This lecture concerns the sulfur carrier protein ThiS from Verrucomicrobiota.

Target, possibly one domain of the full protein: MSDKIHITANGKPYVIAAQATLPEFLDTLGLAPERVVVERNREALTPAETLKATLANGDNLEIVRIVAGG

Binder, a nanobody numbered straight along its chain, and the first parent sequence: QVQLQESGGGLVQPGGSLRLSCAASGSIFSRYSLGWYRQAPGKQRELVAAISTSGLTLYADSVKGRFTISRDNAKNTVYLQMNSLKPEDTAVYYCTANLRGSDTIYWGQGTQVTVSS

The predicted pose of the binder on its target:
């Protein structure tokens, strides 16, 4: 049995499982944690923080791809 | 390369249901996250639902509780069950596939969904 949380990513509101980790959320979008920079609630996460983060209801994410030519 | 083909669109009355299907050909389907986007006339394309390689689902708030995404990796197919349809759901619906970590999103050709009395 799982609850749902509401998050915002890049200005759009979404619903996802309450225990979703940031890497799992990124996976739904086809994004690898090492290939993005994530700002959560106006704080930039380091790569290590991105790998360990869990999402909470009301989290506001800005996600930018690190483009290295393909 | 992945090629995607949507089906199941059509005209439906408000409160009705449709099931969209998207068949994929080519590469190993199980390595892709899959999604459904929609674009209404004069609006930007928006993500409606996505499903990860492990089956975790994500939904736009506007469709929560009404739409269900699922995948059948054995059949290389992703589905969108759309219930309780509203006129604002009218759009062209596009299936997408992303290889994790790739910059490339593969898109289907789109299928029209029209909700109107």
């Amino acid at each position: 049995m799982s609850d749902k949380i509401h998050i915002t990513a890049n200005g759009k509101p979404y619903v996802i499982a309450a225990q979703a980790t940031l890497p799992e959320f990124l996976d739904t979008l086809g994004l690898a944690p090492e290939r993005v920079v994530v700002e959560r609630n106006r704080e930039a996460l380091t790569p290590a923080e991105t790998l360990k983060a869990t999402l909470a209801n009301g989290d506001n994410l800005e996600i930018v791809r690190i483009v290295a030519g393909g | 390369q992945v090629q995607l083909q949507e089906s199941g669109g059509g005209l439906v009355q408000p409160g009705g249901s449709l099931r969209l299907s998207c068949a994929a050909s080519g590469s190993i389907f199980s390595r892709y996250s899959l999604g459904w986007y929609r674009q209404a006339p004069g609006k930007q394309r928006e993500l409606v639902a996505a499903i990860s390689t492990s089956g975790l689902t994500l939904y736009a708030d506007s469709v929560k509780g009404r739409f269900t995404i699922s995948r059948d990796n054995a059949k290389n197919t992703v589905y969108l069950q759309m219930n309780s349809l509203k006129p604002e759901d009218t759009a062209v619906y596009y299936c997408t596939a992303n290889l994790r970590g790739s910059d490339t999103i593969y898109w289907g050709q789109g299928t029209q969904v029209t909700v109107s009395s």

Everything said here about structure or binding is a plausible estimate computed by a structure prediction model; none of it has been measured.

L58 sits in the binder's CDR2 and packs against the target's Y14, I16, F25 and T28. What should we expect of the replacement L58->R, which puts a long, charged side chain there?

Result: predicted affinity is far lower, and the parent sequence stays. The model settles on no trustworthy placement for this variant, so its new contacts cannot be read. A likely reason is that a positive charge is poorly served by a mostly oily patch.

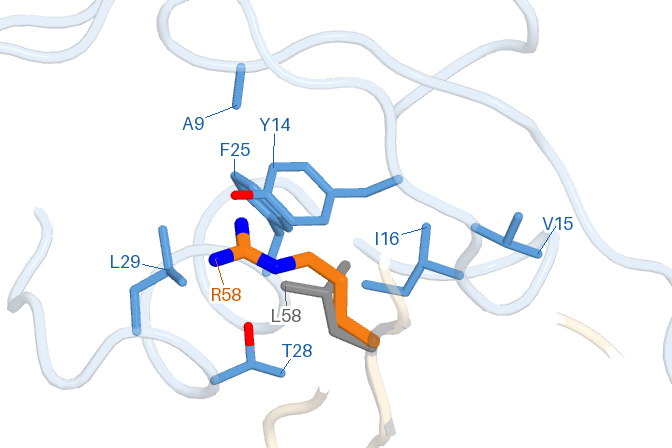
L58->R laid onto the parent pose, with the old side chain in gray, the new one in orange and target residues including Y14, I16, F25 and T28 in blue. Throughout, dashed lines are the polar contacts of just the one model drawn; the text goes by what most predictions agree on, which may be fewer bonds.

S52, also in CDR2, packs on the target's D27 and T28. The replacement S52->T keeps the hydroxyl and adds one methyl group. Is so small a change felt?

Result: the variant comes out far behind in the prediction, and the parent sequence is kept. Its pose is too uncertain to show what T52 would touch. Polarity is unchanged, so the added bulk of the branched side chain is the likelier problem, though this is only a guess.

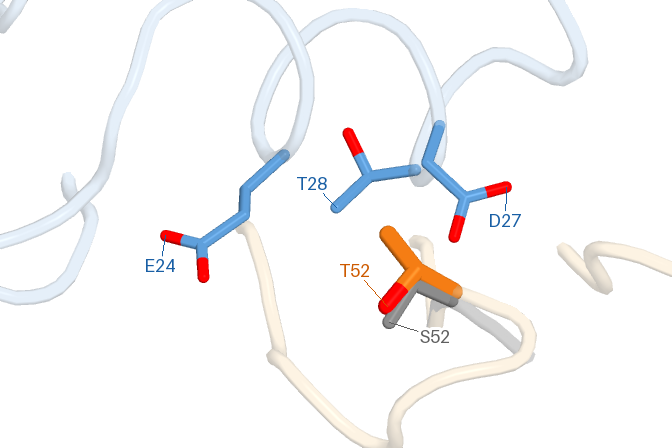
S52->T laid onto the parent pose, near the target's E24, D27 and T28.

Now two replacements arrive together, S52->R/R100->M. S52 still packs on D27 and T28, while R100, in CDR3, makes only light contact with the target's D27, G30 and P33. Can a positive charge in CDR2 make up for one removed from CDR3?

Result: the model makes this variant far less likely to bind, so the parent sequence is unchanged. No reliable contacts emerge for either new residue. Arginine could in principle attract D27, but it is also much larger than serine, and the pair cannot tell us which replacement does the harm.

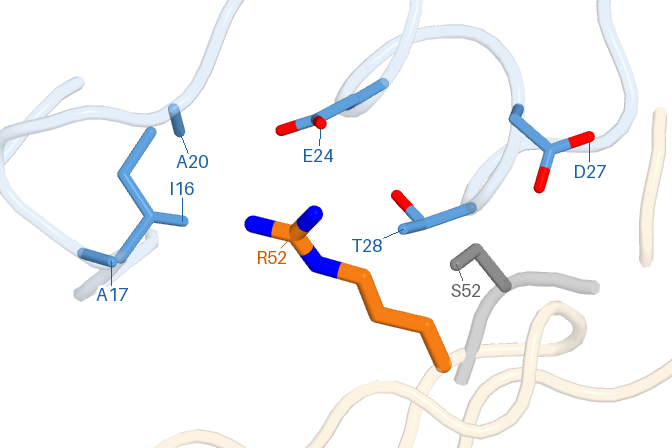
S52->R, with the target's A20, E24, D27 and T28 among the residues drawn.

L56 is a CDR2 residue that packs on the target's I16, E24 and T28. How much depends on its oily bulk, if L56->S trims it to a small polar group?

Result: the replacement is predicted to be harmful, clearly though not among the most severe losses so far. The parent sequence stands. The new interface is not resolved with confidence, but serine has far less oily surface to offer I16, which probably matters.

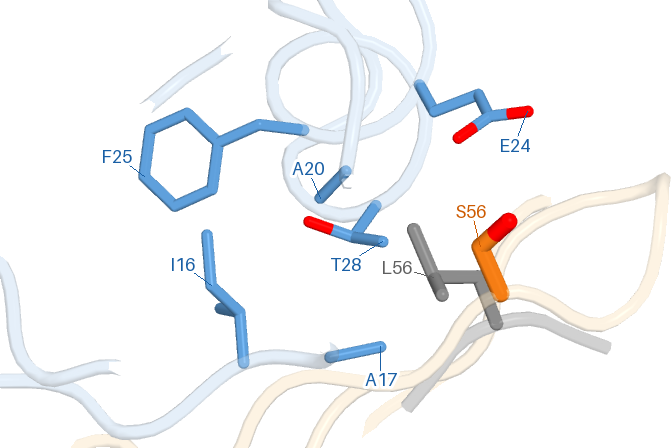
L56->S beside target residues including I16, A20, E24 and T28.

Back to L58, with its packing on Y14, I16, F25 and T28. If arginine is too long or too charged, would the shorter, uncharged L58->N be tolerated?

Result: no, predicted affinity is again far lower, and the parent sequence carries on. The model offers no dependable pose to inspect. Since asparagine has no charge, polarity itself looks like a poor match for these largely oily neighbors.

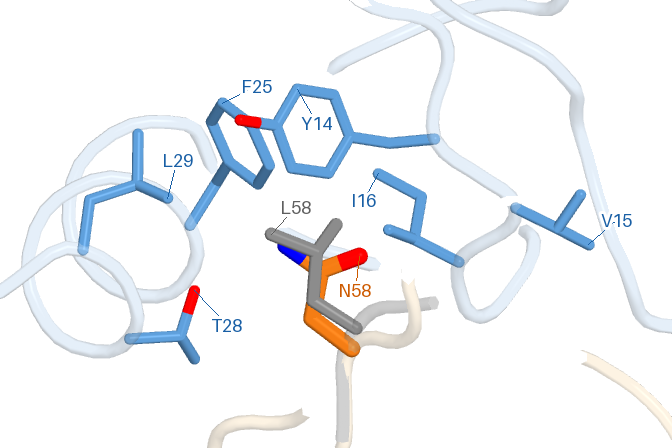
L58->N among target residues including Y14, I16, F25 and T28.

And L56, packed on I16, E24 and T28: does it prefer more bulk? L56->Y swaps a compact oily chain for a large aromatic ring bearing a hydroxyl.

Result: this variant falls far behind the parent sequence, which remains in place. Its contacts cannot be assigned reliably. The larger ring may simply not fit where leucine does.

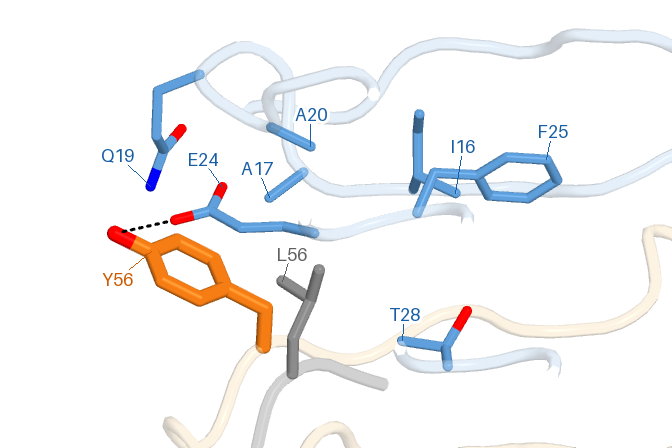
L56->Y near the target's I16, A20, E24, T28 and neighboring residues.

T57 lies between those two leucines in CDR2, yet it only grazes the target's K4, V15 and I16. Could T57->Y turn light contact into something more substantial?

Result: the variant is less likely to bind, by the model, and the parent sequence is retained. The predicted placement is too unsure to show whether the ring reaches the target at all. One possible reason is that a bulky aromatic group suits this lightly touched spot badly.

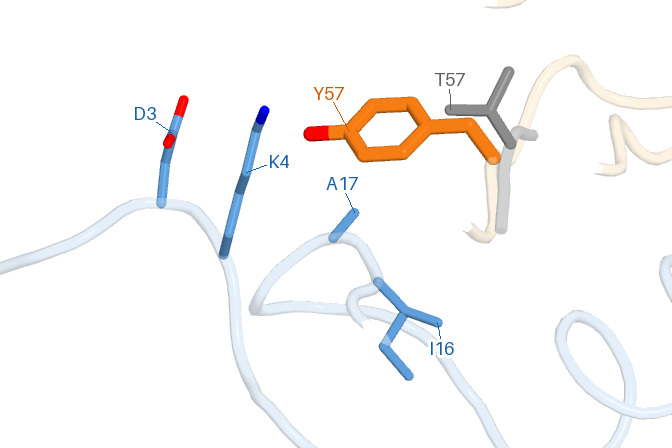
T57->Y near the target's D3, K4, I16 and A17.

Consider another pair, S52->N/R100->T. S52 packs on D27 and T28; R100 lightly touches D27, G30 and P33. What follows when the first gains an amide and the second becomes short and uncharged?

Result: predicted affinity is higher, and this variant becomes the parent sequence. N52 now hydrogen-bonds to D27 and still packs on D27 and T28. T100 also hydrogen-bonds to D27 and packs on D27, G30, L31 and A32. Elsewhere L58 gains packing on L29, while T53 loses its hydrogen bond to D27 and N98 its packing on G30. Two small polar groups facing an acidic residue make chemical sense, but the credit cannot be divided between them.

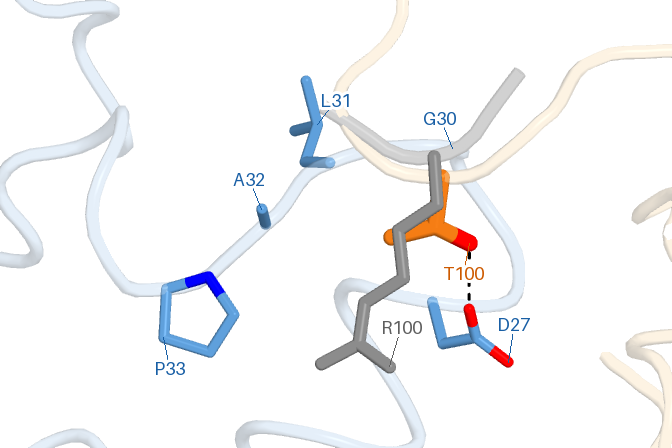
R100->T beside the target's D27, G30, L31, A32 and P33.

In the new parent sequence, L56 packs on I16, E24 and T28, and D103 in CDR3 forms a salt bridge with the target's R35. What does the double replacement L56->V/D103->G do?

Result: it is predicted to be strongly harmful, so the parent sequence holds. The model does not place the variant confidently. Glycine has no side chain with which to keep the salt bridge, and valine is shorter than leucine; either loss could contribute, and they are not separated here.

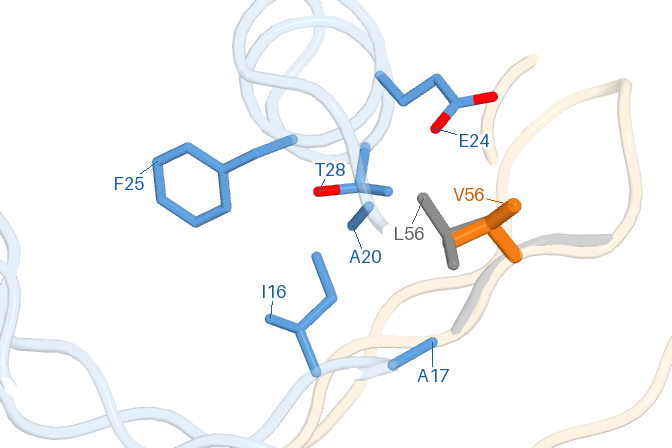
L56->V laid onto the parent pose, near the target's I16, A20, E24 and T28.

T57 returns, lightly touching K4, V15, I16 and A17. Would T57->R, long and positively charged, do any good beside a lysine?

Result: the variant comes out ahead in the prediction and is the new parent sequence. Curiously, R57 still makes only light contact, with V15, I16 and A17. The listed contacts therefore do not explain the gain; perhaps a charged chain is comfortable at a spot that is not buried.

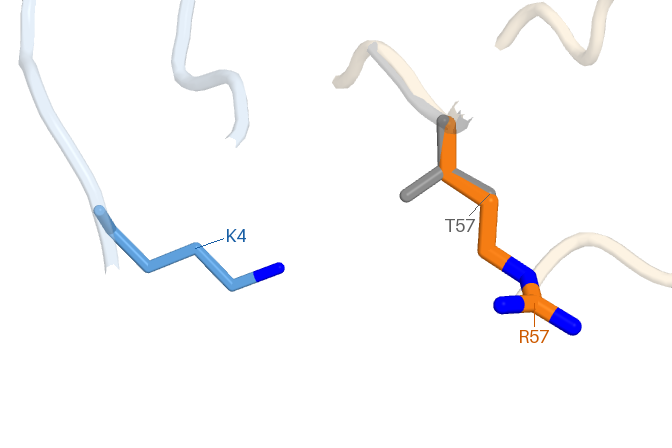
T57->R, with the target's K4 drawn.

L58 now packs on Y14, I16, F25, T28 and L29. Polar replacements have been tried there, so what about L58->F, which stays oily but brings a flat ring?

Result: predicted affinity drops steeply, and the parent sequence does not change. No firm set of contacts comes with the variant. Being oily is evidently not enough in the model; the ring's size and shape probably fit less well than leucine's.

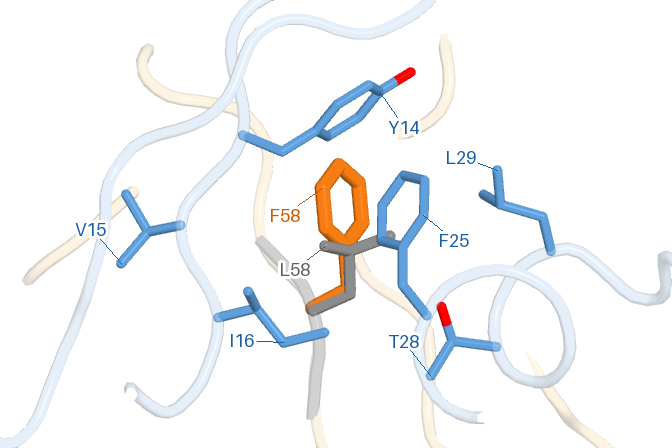
L58->F laid onto the parent pose, among target residues including Y14, I16, F25 and L29.

N52 hydrogen-bonds to D27 and packs on D27 and T28. Could N52->Y, which also has a polar group but is far larger, serve as well?

Result: the model rates this variant far less likely to bind, and N52 remains in the parent sequence. How the tyrosine would sit is left unresolved. Its bulk is the plainest suspect, since its hydroxyl could still form hydrogen bonds.

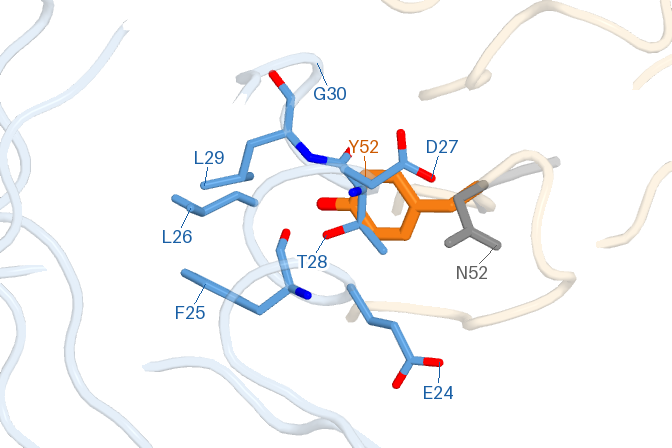
N52->Y laid onto the parent pose, near target residues including E24, D27, T28 and L29.

R57 only brushes V15, I16 and A17. If its contacts are so slight, does it matter when R57->I makes the position oily?

Result: it matters a great deal, for predicted affinity is far lower, and the parent sequence keeps R57. I57 grazes the same three residues, but L58 loses its packing on L29, and T100 loses its packing on G30 and L31. Isoleucine lacks arginine's charge and may be less at ease in a lightly covered place; why the distant contacts go is not clear.

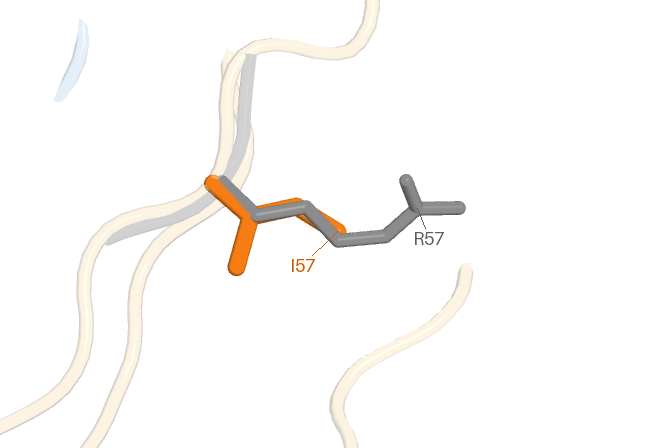
R57->I, where no target residue lies close enough to be drawn.

Y59, at the end of CDR2, pairs with the target's V15 through a hydrogen bond between the two backbones. Does its aromatic side chain matter, or can Y59->M replace it?

Result: the replacement is predicted to be helpful, and M59 joins the parent sequence. The backbone pairing with V15 survives, and neighboring A60 now packs on the target's Y14. Because that pairing does not use the side chain, the ring seems dispensable, though the contacts only hint at why methionine does better.

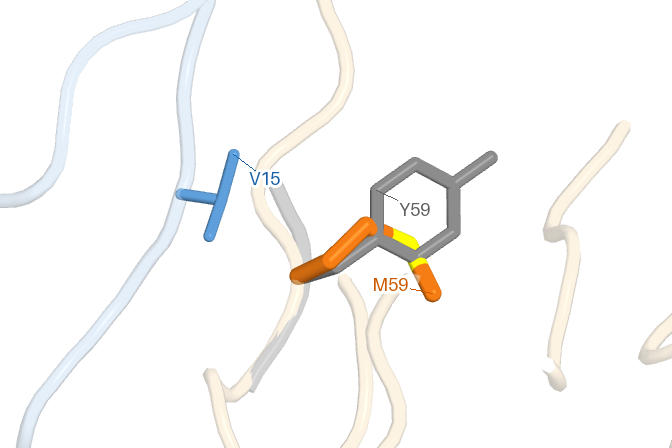
Y59->M beside the target's V15.

A50 packs on T28, and T53 makes slight contact with D27; both are in CDR2. What happens when both grow, as A50->T/T53->Y?

Result: the variant ends up far behind in the prediction, leaving the parent sequence as it was. Neither new side chain has a contact pattern we can trust. Added bulk is a reasonable suspicion, but the two replacements cannot be told apart.

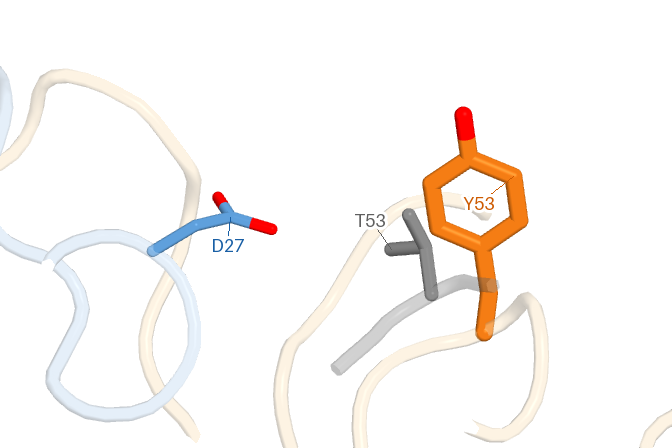
T53->Y laid onto the parent pose, near the target's D27.

N98, in CDR3, uses its side chain to hydrogen-bond to the backbone of the target's L29. N98->Q keeps the same amide group on a chain one carbon longer. Is the group enough?

Result: not according to the model, which predicts a large loss; the parent sequence stays. The glutamine's position is not settled. With the chemistry preserved, the extra length is the likely difference.

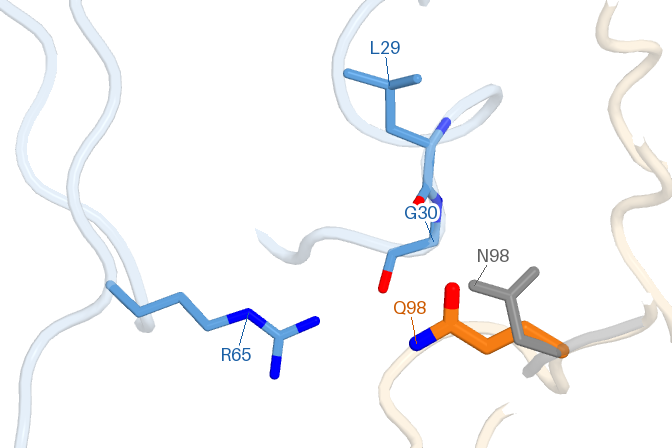
N98->Q laid onto the parent pose, near the target's L29, G30 and R65.

T100 hydrogen-bonds to D27 and packs on D27, G30, L31 and A32. Would T100->F gain more from the oily neighbors than it gives up?

Result: the replacement is predicted to be very harmful, and T100 is kept. The model commits to no clear arrangement. Phenylalanine's side chain cannot hydrogen-bond to D27 and is much larger, and either difference might account for the fall.

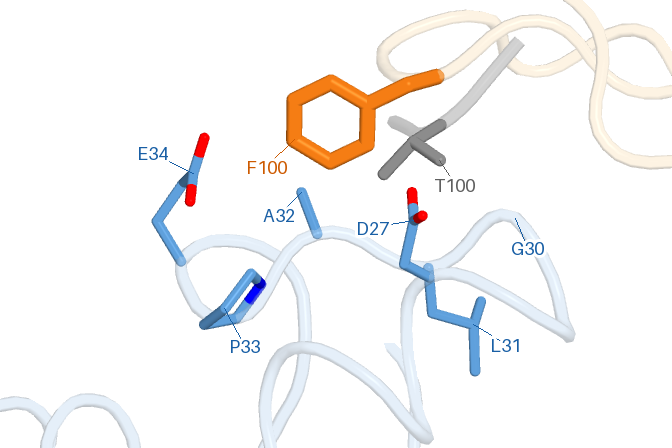
T100->F laid onto the parent pose, near target residues including D27, G30, L31 and A32.

The overall best is therefore the parent sequence carrying S52->N, R100->T, T57->R and Y59->M. It is predicted to bind far better than the starting nanobody, with moderate confidence in the modelled interface.

Final design: QVQLQESGGGLVQPGGSLRLSCAASGSIFSRYSLGWYRQAPGKQRELVAAINTSGLRLMADSVKGRFTISRDNAKNTVYLQMNSLKPEDTAVYYCTANLTGSDTIYWGQGTQVTVSS

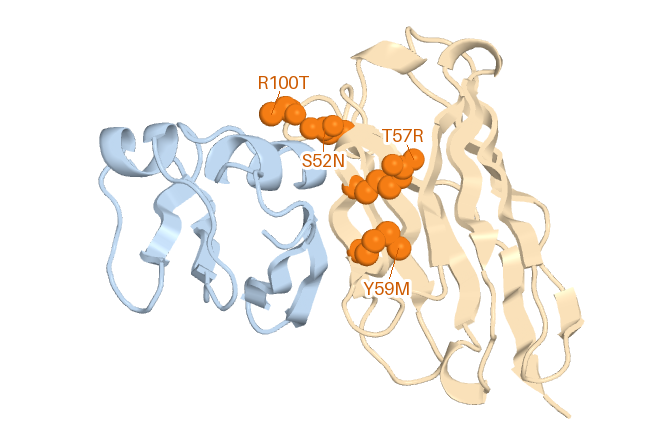
The whole final complex, with the target in pale blue, the binder in pale orange and the side chains that differ from the start as orange spheres.

What, then, does this target want from a binder? The predictions favor leucine at 58, against Y14, I16, F25 and L29: charged, polar and aromatic replacements all fare far worse. They also favor leucine at 56, against I16, A20, E24 and T28, where serine and tyrosine both lose; valine was tried only alongside the loss of D103.

Around D27 they favor compact polar side chains, asparagine at 52 and threonine at 100. These arrived together, so their separate worth is unknown, but tyrosine at 52 and phenylalanine at 100 each look harmful alone. Polarity is not sufficient, since threonine at 52 also does badly. At 98, asparagine's length appears to matter as well as its amide.

At 57 arginine is preferred over threonine, isoleucine and tyrosine, for reasons the contacts leave open. At 59 methionine is preferred over tyrosine, while the backbone pairing with V15 persists.

Other contacts are modelled but untested singly: D61 and K64 hydrogen-bond to H6, L47 packs on Y14, and D103 forms salt bridges with R35 and R65. Keeping them is the cautious choice. What the predictions advise against is polarity against the oily patch, and large rings at 52, 56, 58 or 100.